The binder covers a largely helical surface of a Legionella O-methyltransferase, where acidic side chains lie among aromatic and aliphatic ones. It is a nanobody (VHH) and meets this surface with its three binding loops, CDR1, CDR2 and CDR3.

Target sequence: MFHNISSAILERMNDLEDRDREEMSGQIEMQHFDKLRQIPPETGRFISLLAATSPKGQWIEIGTSAGYSTLWLTLACMHLKTKITTFELDPKKITLAKKTFASAQVEQYVELVEGNVFDYLTNYQDLSLCFLDTEKELYADCYDIVIRNMVSGGILMADNVISHKSDLQPMIDYALKDARVDSLVVPIGQGILLCRKL

Starting nanobody: EVQLLESGGGLVQPGGSLRLSCAASGFPIILYAMSWVRQAPGKGPEWVSGIVGGRGKTYYADSVKGRFTISRDNSKNTLYLQMNSLRAEDTAVYYCAKTLFIEGRPTYYQYRGQGTLVTVSS

Predicted structure:
């Protein structure tokens, strides 16, 4: 996967990484809700590697933003000859994500669903991979539906569980006690809750 | 099975106080956004207050802000509404609800209880 990344994907990844550094340094003045808040590259590599090990089924991402994490997941989609569906509500982020997928030439591997994920999520059955990176208050509701609809051996990855521990500790504890999954917190990037459906 | 059981309603004079309780079972309330919603006779439902997230951030409708306080006891799985300085227009059936909050606003009510009647009258 990582040895044959197209120049189109690499160029768009580099553009988004440059923007992320500018946001974090304060070189671009933005309101908190307008920030992209994208994953670090090491998290991108991790989720791509783990996605490539998932069983057959449907792949989703909850929280597209500008599509940076989605680009990493498309490397696994190309390798396995599958597609990912990604959900984004914010029109400004949707516009950026469309630019990302067009400029990276990955549109055949990505379906962007524009809207509230809860209008659609119950229709996604036989899930084998979910990357969860949305508003932290929505994590438990997303988790409940995704795990219910997931195949045996399917993988859920929820990001930011270390950086947002004060908001997410009850949800982490819930997942760790959930008899439907085997789970752990992985200290990569901003922390990932990794769950494998039994 | 999910159940929400409201209690603590009754008749009170204007300016008085009541404390409503909502005992939840079938899910831990700390994980989800919880709200109070009221419905006055002949009117549609009106969102009153919500508590969201593990830190318990609270939100209030303008009509009750400064008079009502939402809280929860996670060990008892119970949601509360302390209502002070009650007015006649607060007369309604009050419901406890499991809700979705998107950007600090309630967008969907998944479950609600049977309600408890609050009557504010001289």
């Amino acid at each position: 996967m990582f040895h044959n990344i197209s120049s189109a994907i690499l160029e768009r990844m580099n553009d988004l990484e440059d923007r992320d550094r500018e946001e974090m340094s304060g070189q671009i003045e933005m309101q908190h809700f307008d920030k992209l808040r994208q994953i670090p590259p090491e998290t991108g590599r991790f989720i791509s590697l783990l996605a490539a090990t998932s069983p057959k089924g449907q792949w989703i991402e909850i929280g597209t933003s500008a599509g940076y994490s989605t680009l990493w997941l498309t490397l696994a989609c190309m390798h396995l000859k599958t597609k990912i569906t990604t959900f984004e509500l914010d029109p400004k982020k949707i516009t950026l994500a469309k630019k990302t997928f067009a400029s990276a030439q990955v549109e055949q591997y990505v379906e962007l669903v524009e809207g509230n994920v809860f209008d659609y999520l119950t229709n996604y059955q036989d899930l084998s991979l979910c990357f969860l990176d949305t508003e932290k208050e929505l994590y438990a509701d997303c988790y409940d539906i995704v795990i219910r609809n997931m195949v045996s051996g399917g993988i859920l990855m929820a990001d930011n569980v270390i950086s947002h521990k004060s908001d997410l500790q009850p949800m982490i504890d819930y997942a760790l006690k959930d008899a439907r999954v085997d789970s752990l917190v992985v200290p990569i990037g901003q922390g990932i809750l990794l769950c494998r459906k039994l | 099975e999910v159940q929400l059981l409201e209690s603590g309603g009754g008749l009170v004079q204007p300016g008085g106080s009541l404390r409503l309780s909502c005992a939840a079972s079938g899910f831990p309330i700390i994980l989800y956004a919880m709200s109070w919603v009221r419905q006055a006779p002949g009117k549609g439902p009106e969102w009153v207050s919500g508590i969201v997230g593990g830190r318990g951030k609270t939100y209030y409708a303008d009509s009750v802000k400064g008079r009502f306080t939402i809280s929860r006891d996670n060990s008892k799985n119970t949601l509360y509404l302390q209502m002070n300085s009650l007015r006649a227009e607060d007369t309604a059936v009050y419901y406890c609800a499991k809700t979705l909050f998107i950007e600090g606003r309630p967008t969907y009510y998944q479950y609600r209880g049977q309600g408890t009647l609050v009557t504010v009258s001289s």

Residues are numbered sequentially along each chain, not by an antibody scheme, and all substitutions are in the binder. Every structure and binding effect here comes from computation rather than experiment.

## Mutant 1

How do G54N and R55S in CDR2, with I102V in CDR3, affect the starting design?

Prediction: A large loss. In the starting design, binder R55 forms a salt bridge with target D167, and binder I102 rests against target L138. Serine removes the charge, valine shortens the hydrophobic contact, and asparagine may crowd the glycine site. The mutant has no reliable pose, so these causes are inferred.

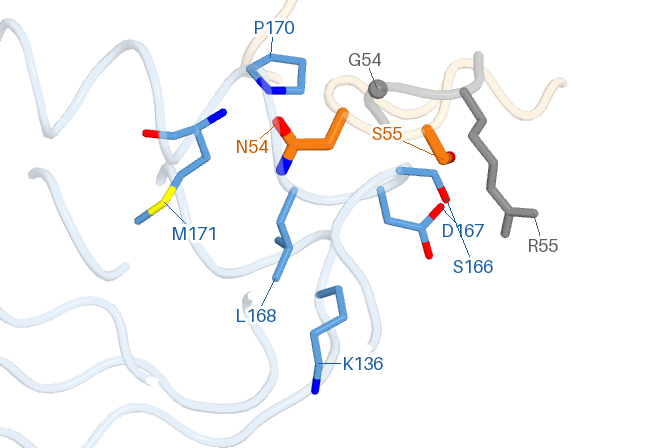
G54N and R55S near target S166, D167 and P170, with old side chains gray, new ones orange and target residues blue. In every panel, a dashed line is a polar contact in that particular model; the description keeps to bonds found in a majority of the models.

## Mutant 2

What follows from Y32H, V52T and L100H, one in each loop?

Prediction: The mutant ranks better and becomes the best design so far. Binder Y32 hydrogen-bonds to target D144, whereas H32 bonds to both D141 and D144, suggesting that the smaller polar ring suits this acidic pair. Binder T52 keeps the contact with target E137, and H100 still packs against target F118 but no longer against D141. The pose shifts, taking CDR1 away from target P170 and M171 and further onto Y174. No single substitution can take the credit.

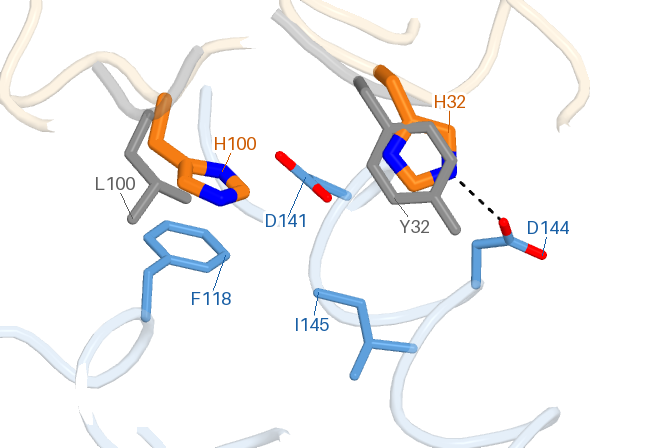
Y32H and L100H near target F118, D141 and D144, with the old binder overlaid on the new pose.

## Mutant 3

With those three substitutions retained, what do R55G, Y108T and Y109F do?

Prediction: They are predicted to be harmless but bring no gain, and are not kept. Glycine gives up the salt bridge to target D167, which therefore seems dispensable. In CDR3, position 108 loses only a glancing contact with target D119, and 109 has no lasting contact either way.

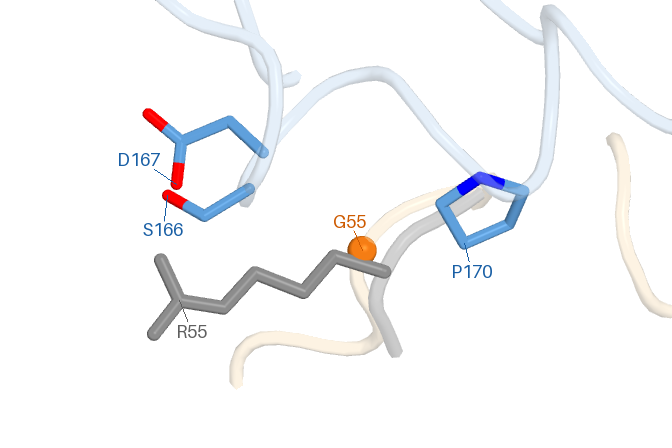
R55G beside target S166, D167 and P170.

## Mutant 4

How does the design respond to F27V and P28K in CDR1, plus G53W in CDR2?

Prediction: It ranks far worse. Beforehand, binder P28 lies against target Y174, F27 grazes target R148, and G53 sits close to target E137 and A140. Tryptophan may not fit where glycine does, though there is no dependable model of the mutant to confirm a clash.

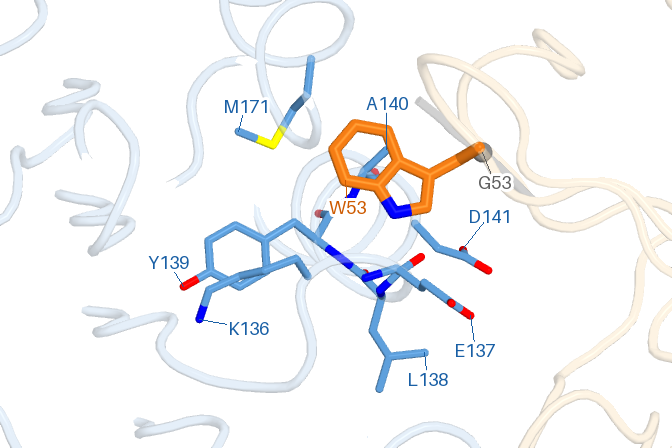
G53W placed on the earlier pose, near target E137, A140 and D141.

## Mutant 5

What happens when P28I accompanies H32Y and H100L, which restore two starting residues?

Prediction: Predicted affinity is much lower, and the binder's placement becomes uncertain. Losing the histidine that bridges target D141 and D144 plausibly contributes. Yet the starting design does adopt a pose with Y32 and L100, so replacing the proline against target Y174 may matter too.

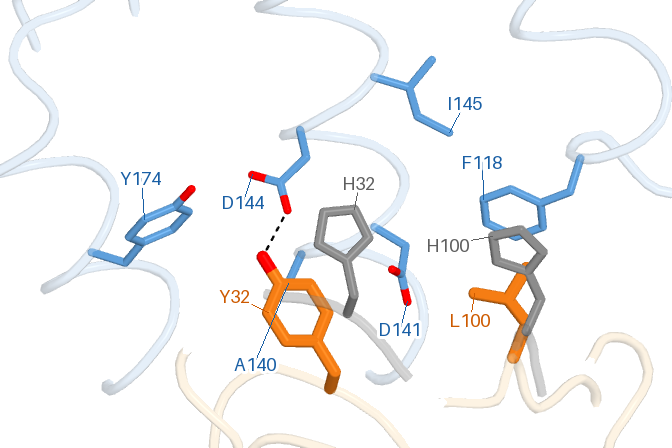
H32Y and H100L with target F118, D141 and D144.

## Mutant 6

Where do G54M, I102L and E103W leave the design?

Prediction: Far behind the best design so far, with no trustworthy pose. Binder G54 lies near target A140 and P170, where methionine may lack room. Leucine moves the branch point of binder I102, possibly spoiling its fit against target L89 and N116. Binder E103 has no stable contact to lose.

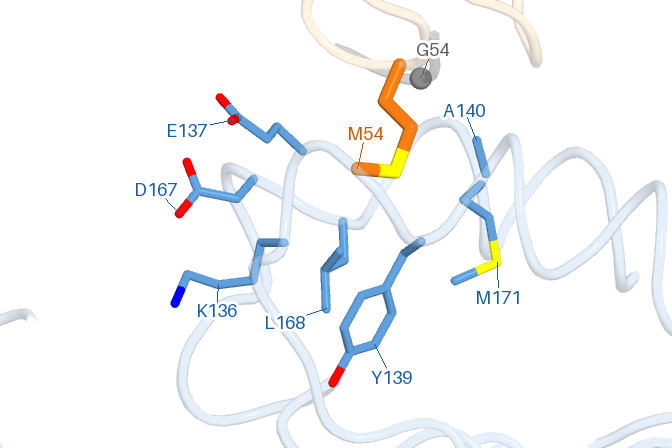
G54M among target E137, A140, D167 and M171.

## Mutant 7

What is the effect of combining F27Y, G53N and I102L?

Prediction: The set is predicted to be very harmful. Two changes look mild: a hydroxyl added near target R148 and an isomer swapped in at target L89 and N116. The third replaces glycine beside target E137 and A140, perhaps straining CDR2. Without a credible pose, the cause stays open.

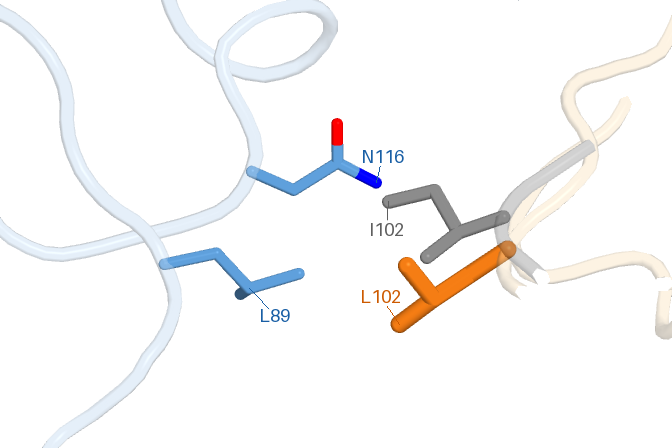
I102L superimposed on the earlier pose, beside target L89 and N116.

## Mutant 8

How do F27H, G54T and Y59F fare together?

Prediction: They rank far worse, and no clear binding mode emerges. Phenylalanine lacks the hydroxyl through which binder Y59, in CDR2, bonds to target E137. Threonine adds a branched side chain near target A140 and P170, and histidine makes binder position 27 more polar. Any of these could contribute.

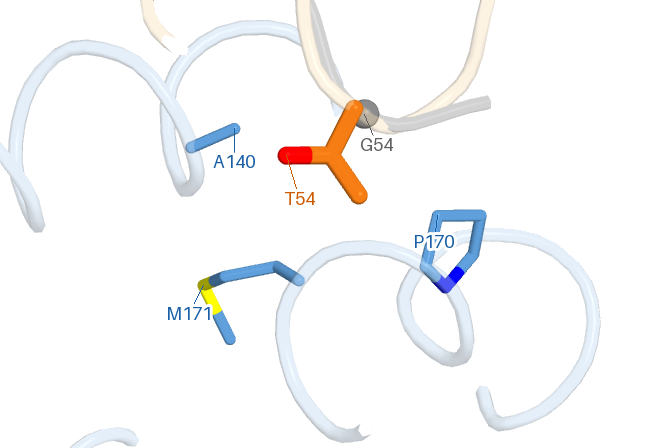
G54T set on the earlier pose, with target A140, P170 and M171.

## Mutant 9

What do P28I and L31Y in CDR1 do alongside F101W in CDR3?

Prediction: They are predicted to destabilize the complex greatly. Binder L31 nestles among target A140, Y143, D144 and Y174, its backbone hydrogen-bonded to that of D141. Tyrosine may be too large there, although the mutant cannot be placed reliably. The proline against target Y174 also goes, while binder F101 has only a faint contact with target L138 at stake.

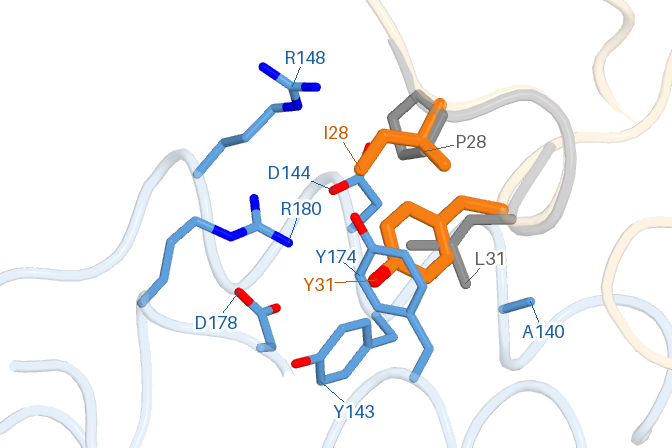
L31Y and P28I overlaid on the earlier pose, near target Y143, D144 and Y174.

## Mutant 10

How does a mutant with G53A, Y59F and T99Q compare?

Prediction: It shows a large predicted loss. Binder F59 cannot keep the hydrogen bond to target E137, Q99 in CDR3 loses threonine's light contact with target D141, and A53 only brushes target A140 and D141. Binder H100 gains packing against D141. These modest changes do not readily explain so large a drop.

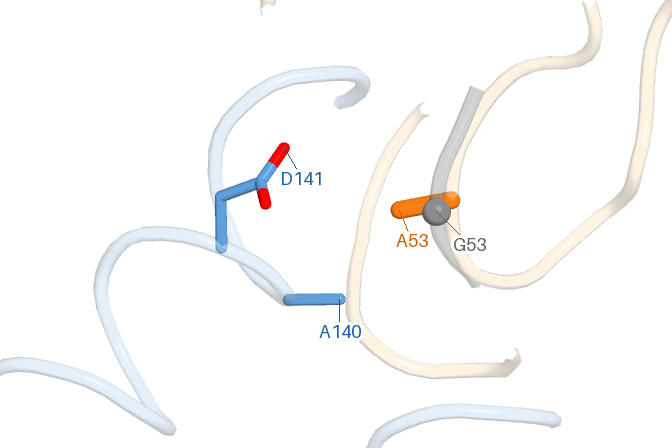
G53A next to target A140 and D141.

## Mutant 11

What results from L31I, R55E and H100I?

Prediction: Much lower predicted affinity, with the pose unresolved. Glutamate puts a negative charge where arginine pairs with target D167, and repulsion may cost more than simply removing the bridge. Isoleucine also changes the shape of binder residue 31 in its niche and replaces the histidine ring against target F118.

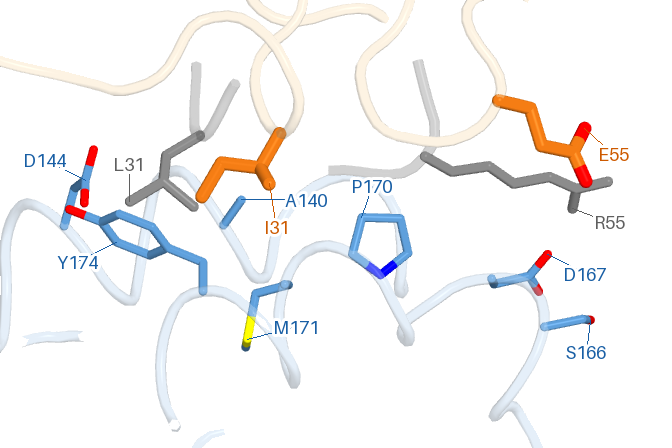
L31I and R55E with target A140, D144, D167 and Y174.

## Mutant 12

What about L31M and A33Q in CDR1, with G104H in CDR3?

Prediction: This mutant ranks far worse and has no convincing pose. Flexible methionine may fill the space by target Y143 and Y174 less snugly than leucine. Binder A33 and G104 skim target D141 and E137, respectively, so larger residues could crowd the interface.

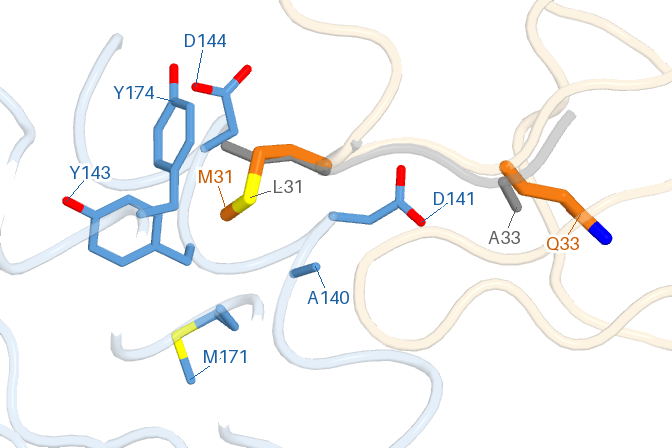
L31M and A33Q near target D141, Y143 and Y174.

## Mutant 13

How do G26E, R55G and P106F, spread over the three loops, change the ranking?

Prediction: They give a predicted gain, and this is now the best design so far. The substituted sites do not explain it: binder E26, like glycine, only grazes target R148, G55 drops the salt bridge to target D167, and position 106 still lacks a steady contact.

Elsewhere, binder F101, I102 and E103 gain packing against target E137, F118 and L89, respectively, while binder Y59 and T107 lose hydrogen bonds to target E137 and N116. A better-seated CDR3 may outweigh those losses.

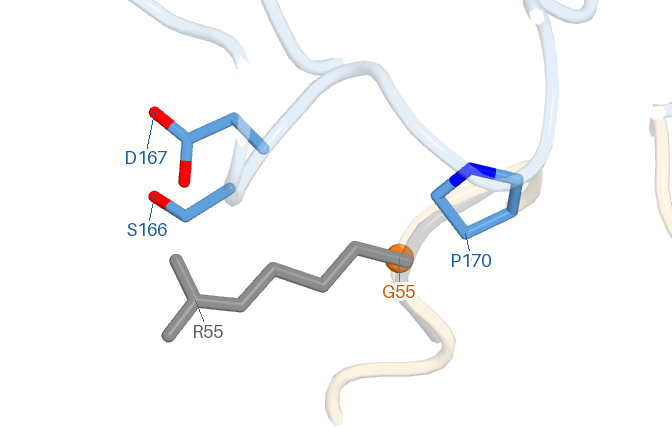
R55G shown with target S166, D167 and P170.

## Mutant 14

On this new background, what do I30L, G55M and E103R do?

Prediction: The ranking is about unchanged, and they are not carried forward. Binder residue 30 still meets target Y174, and residue 103 meets target L89 despite the charge reversal, suggesting that this contact relies on side-chain carbons. Binder M55 adds packing against target D167 without evident net benefit.

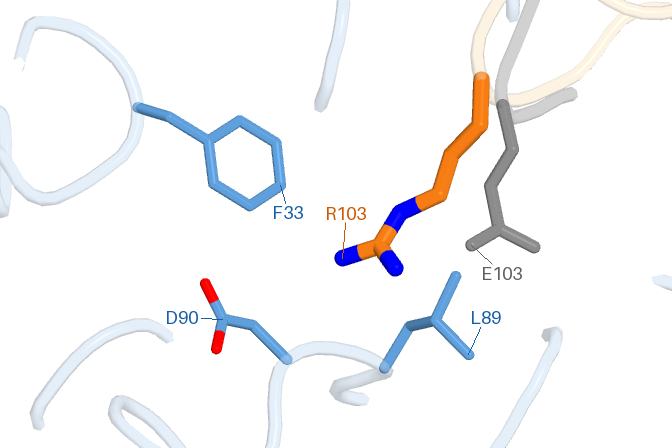
E103R near target F33, L89 and D90.

## Mutant 15

What comes of changing CDR1 with F27W, L31F and H32L?

Prediction: A large predicted loss, leaving no well-defined pose. Leucine cannot make histidine's side-chain hydrogen bonds to target D141 and D144. Phenylalanine may overfill the neighbouring niche by target Y143 and Y174, and tryptophan adds bulk near target R148.

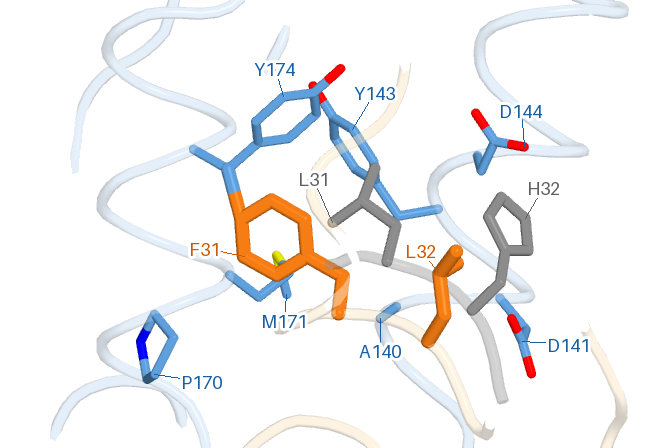
L31F and H32L facing target D141, Y143, D144 and Y174.

## Mutant 16

How do the polar replacements F27N, F101K and I102N perform?

Prediction: Together they are predicted to be strongly harmful. Binder K101 keeps the packing against target E137 and adds a salt bridge, while N27 remains peripheral. However, binder I102 packs against target L89, N116, F118 and L138, whereas N102 merely brushes the first two. Losing this mostly hydrophobic contact, along with a hydrogen bond from binder H100 to target D141, probably outweighs the new polar interactions.

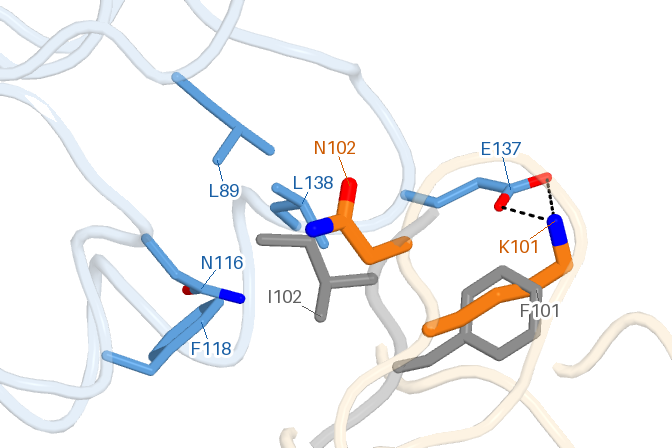
I102N and F101K with target L89, N116, F118, E137 and L138.

## Mutant 17

What is expected of P28N, L31V and I102T?

Prediction: They are predicted to destabilize the complex severely. Valine shortens the side chain reaching toward target Y143, threonine offers less hydrophobic surface to target F118 and L138, and asparagine replaces the ring against target Y174. Packing may weaken in both loops, though no reliable pose is available to show it.

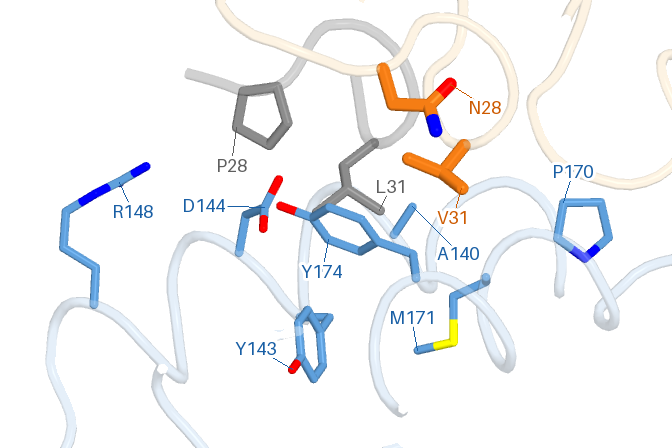
L31V and P28N beside target Y143, D144 and Y174.

## Mutant 18

How does the design take F27P, I30W and G53A?

Prediction: It ranks far worse, with its placement in doubt. Proline could distort CDR1 near target R148, and tryptophan is much bulkier than the isoleucine against target Y174. Alanine at binder position 53 also appears in mutant 10, making it a suspect, but it is never tested alone.

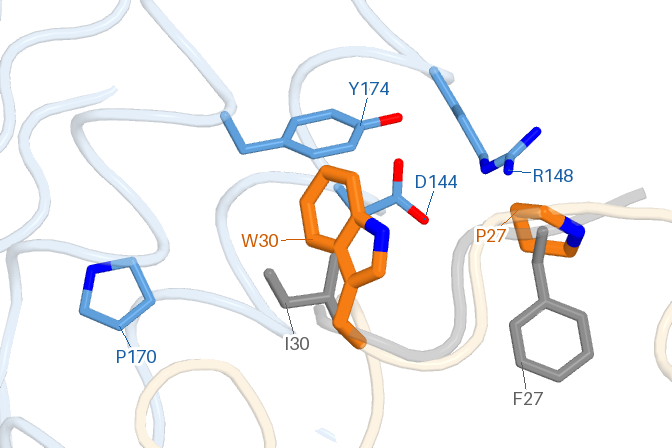
I30W and F27P mapped onto the earlier pose, near target R148, P170 and Y174.

## The final design

The overall best is mutant 13, which carries G26E, Y32H, V52T, R55G, L100H and P106F. It ranks far better than the start, and its interface is modelled with confidence.

Final sequence: EVQLLESGGGLVQPGGSLRLSCAASEFPIILHAMSWVRQAPGKGPEWVSGITGGGGKTYYADSVKGRFTISRDNSKNTLYLQMNSLRAEDTAVYYCAKTHFIEGRFTYYQYRGQGTLVTVSS

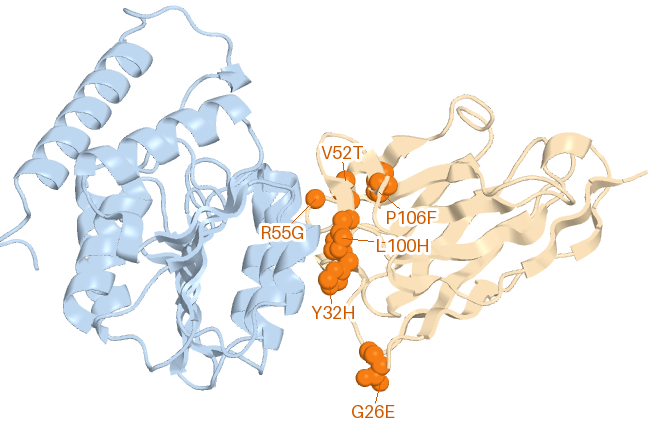
The whole final complex, with the target pale blue, the binder pale orange and side chains that differ from the start as orange spheres.

## What this target wants

In CDR1, the predictions favor leucine at 31, fitted among target A140, Y143, D144 and Y174, and histidine at 32, hydrogen-bonded to target D141 and D144. Binder P28 and an aliphatic residue at 30 cover target Y174.

In CDR3, they favor histidine at 100, linking target F118 and D141, and isoleucine at 102 against target L89, N116, F118 and L138. Binder F101 lies on target E137, and binder Y108 hydrogen-bonds to target N116 and D119. Binder position 103 accepts either charge, and a salt bridge to target D167 appears optional.

The predictions argue against replacing binder L31 or I102, adding side chains at G53 or G54, or altering F27 or P28. Every mutant doing so ranks far worse, although each carries other substitutions too, so these warnings are inferences from combinations.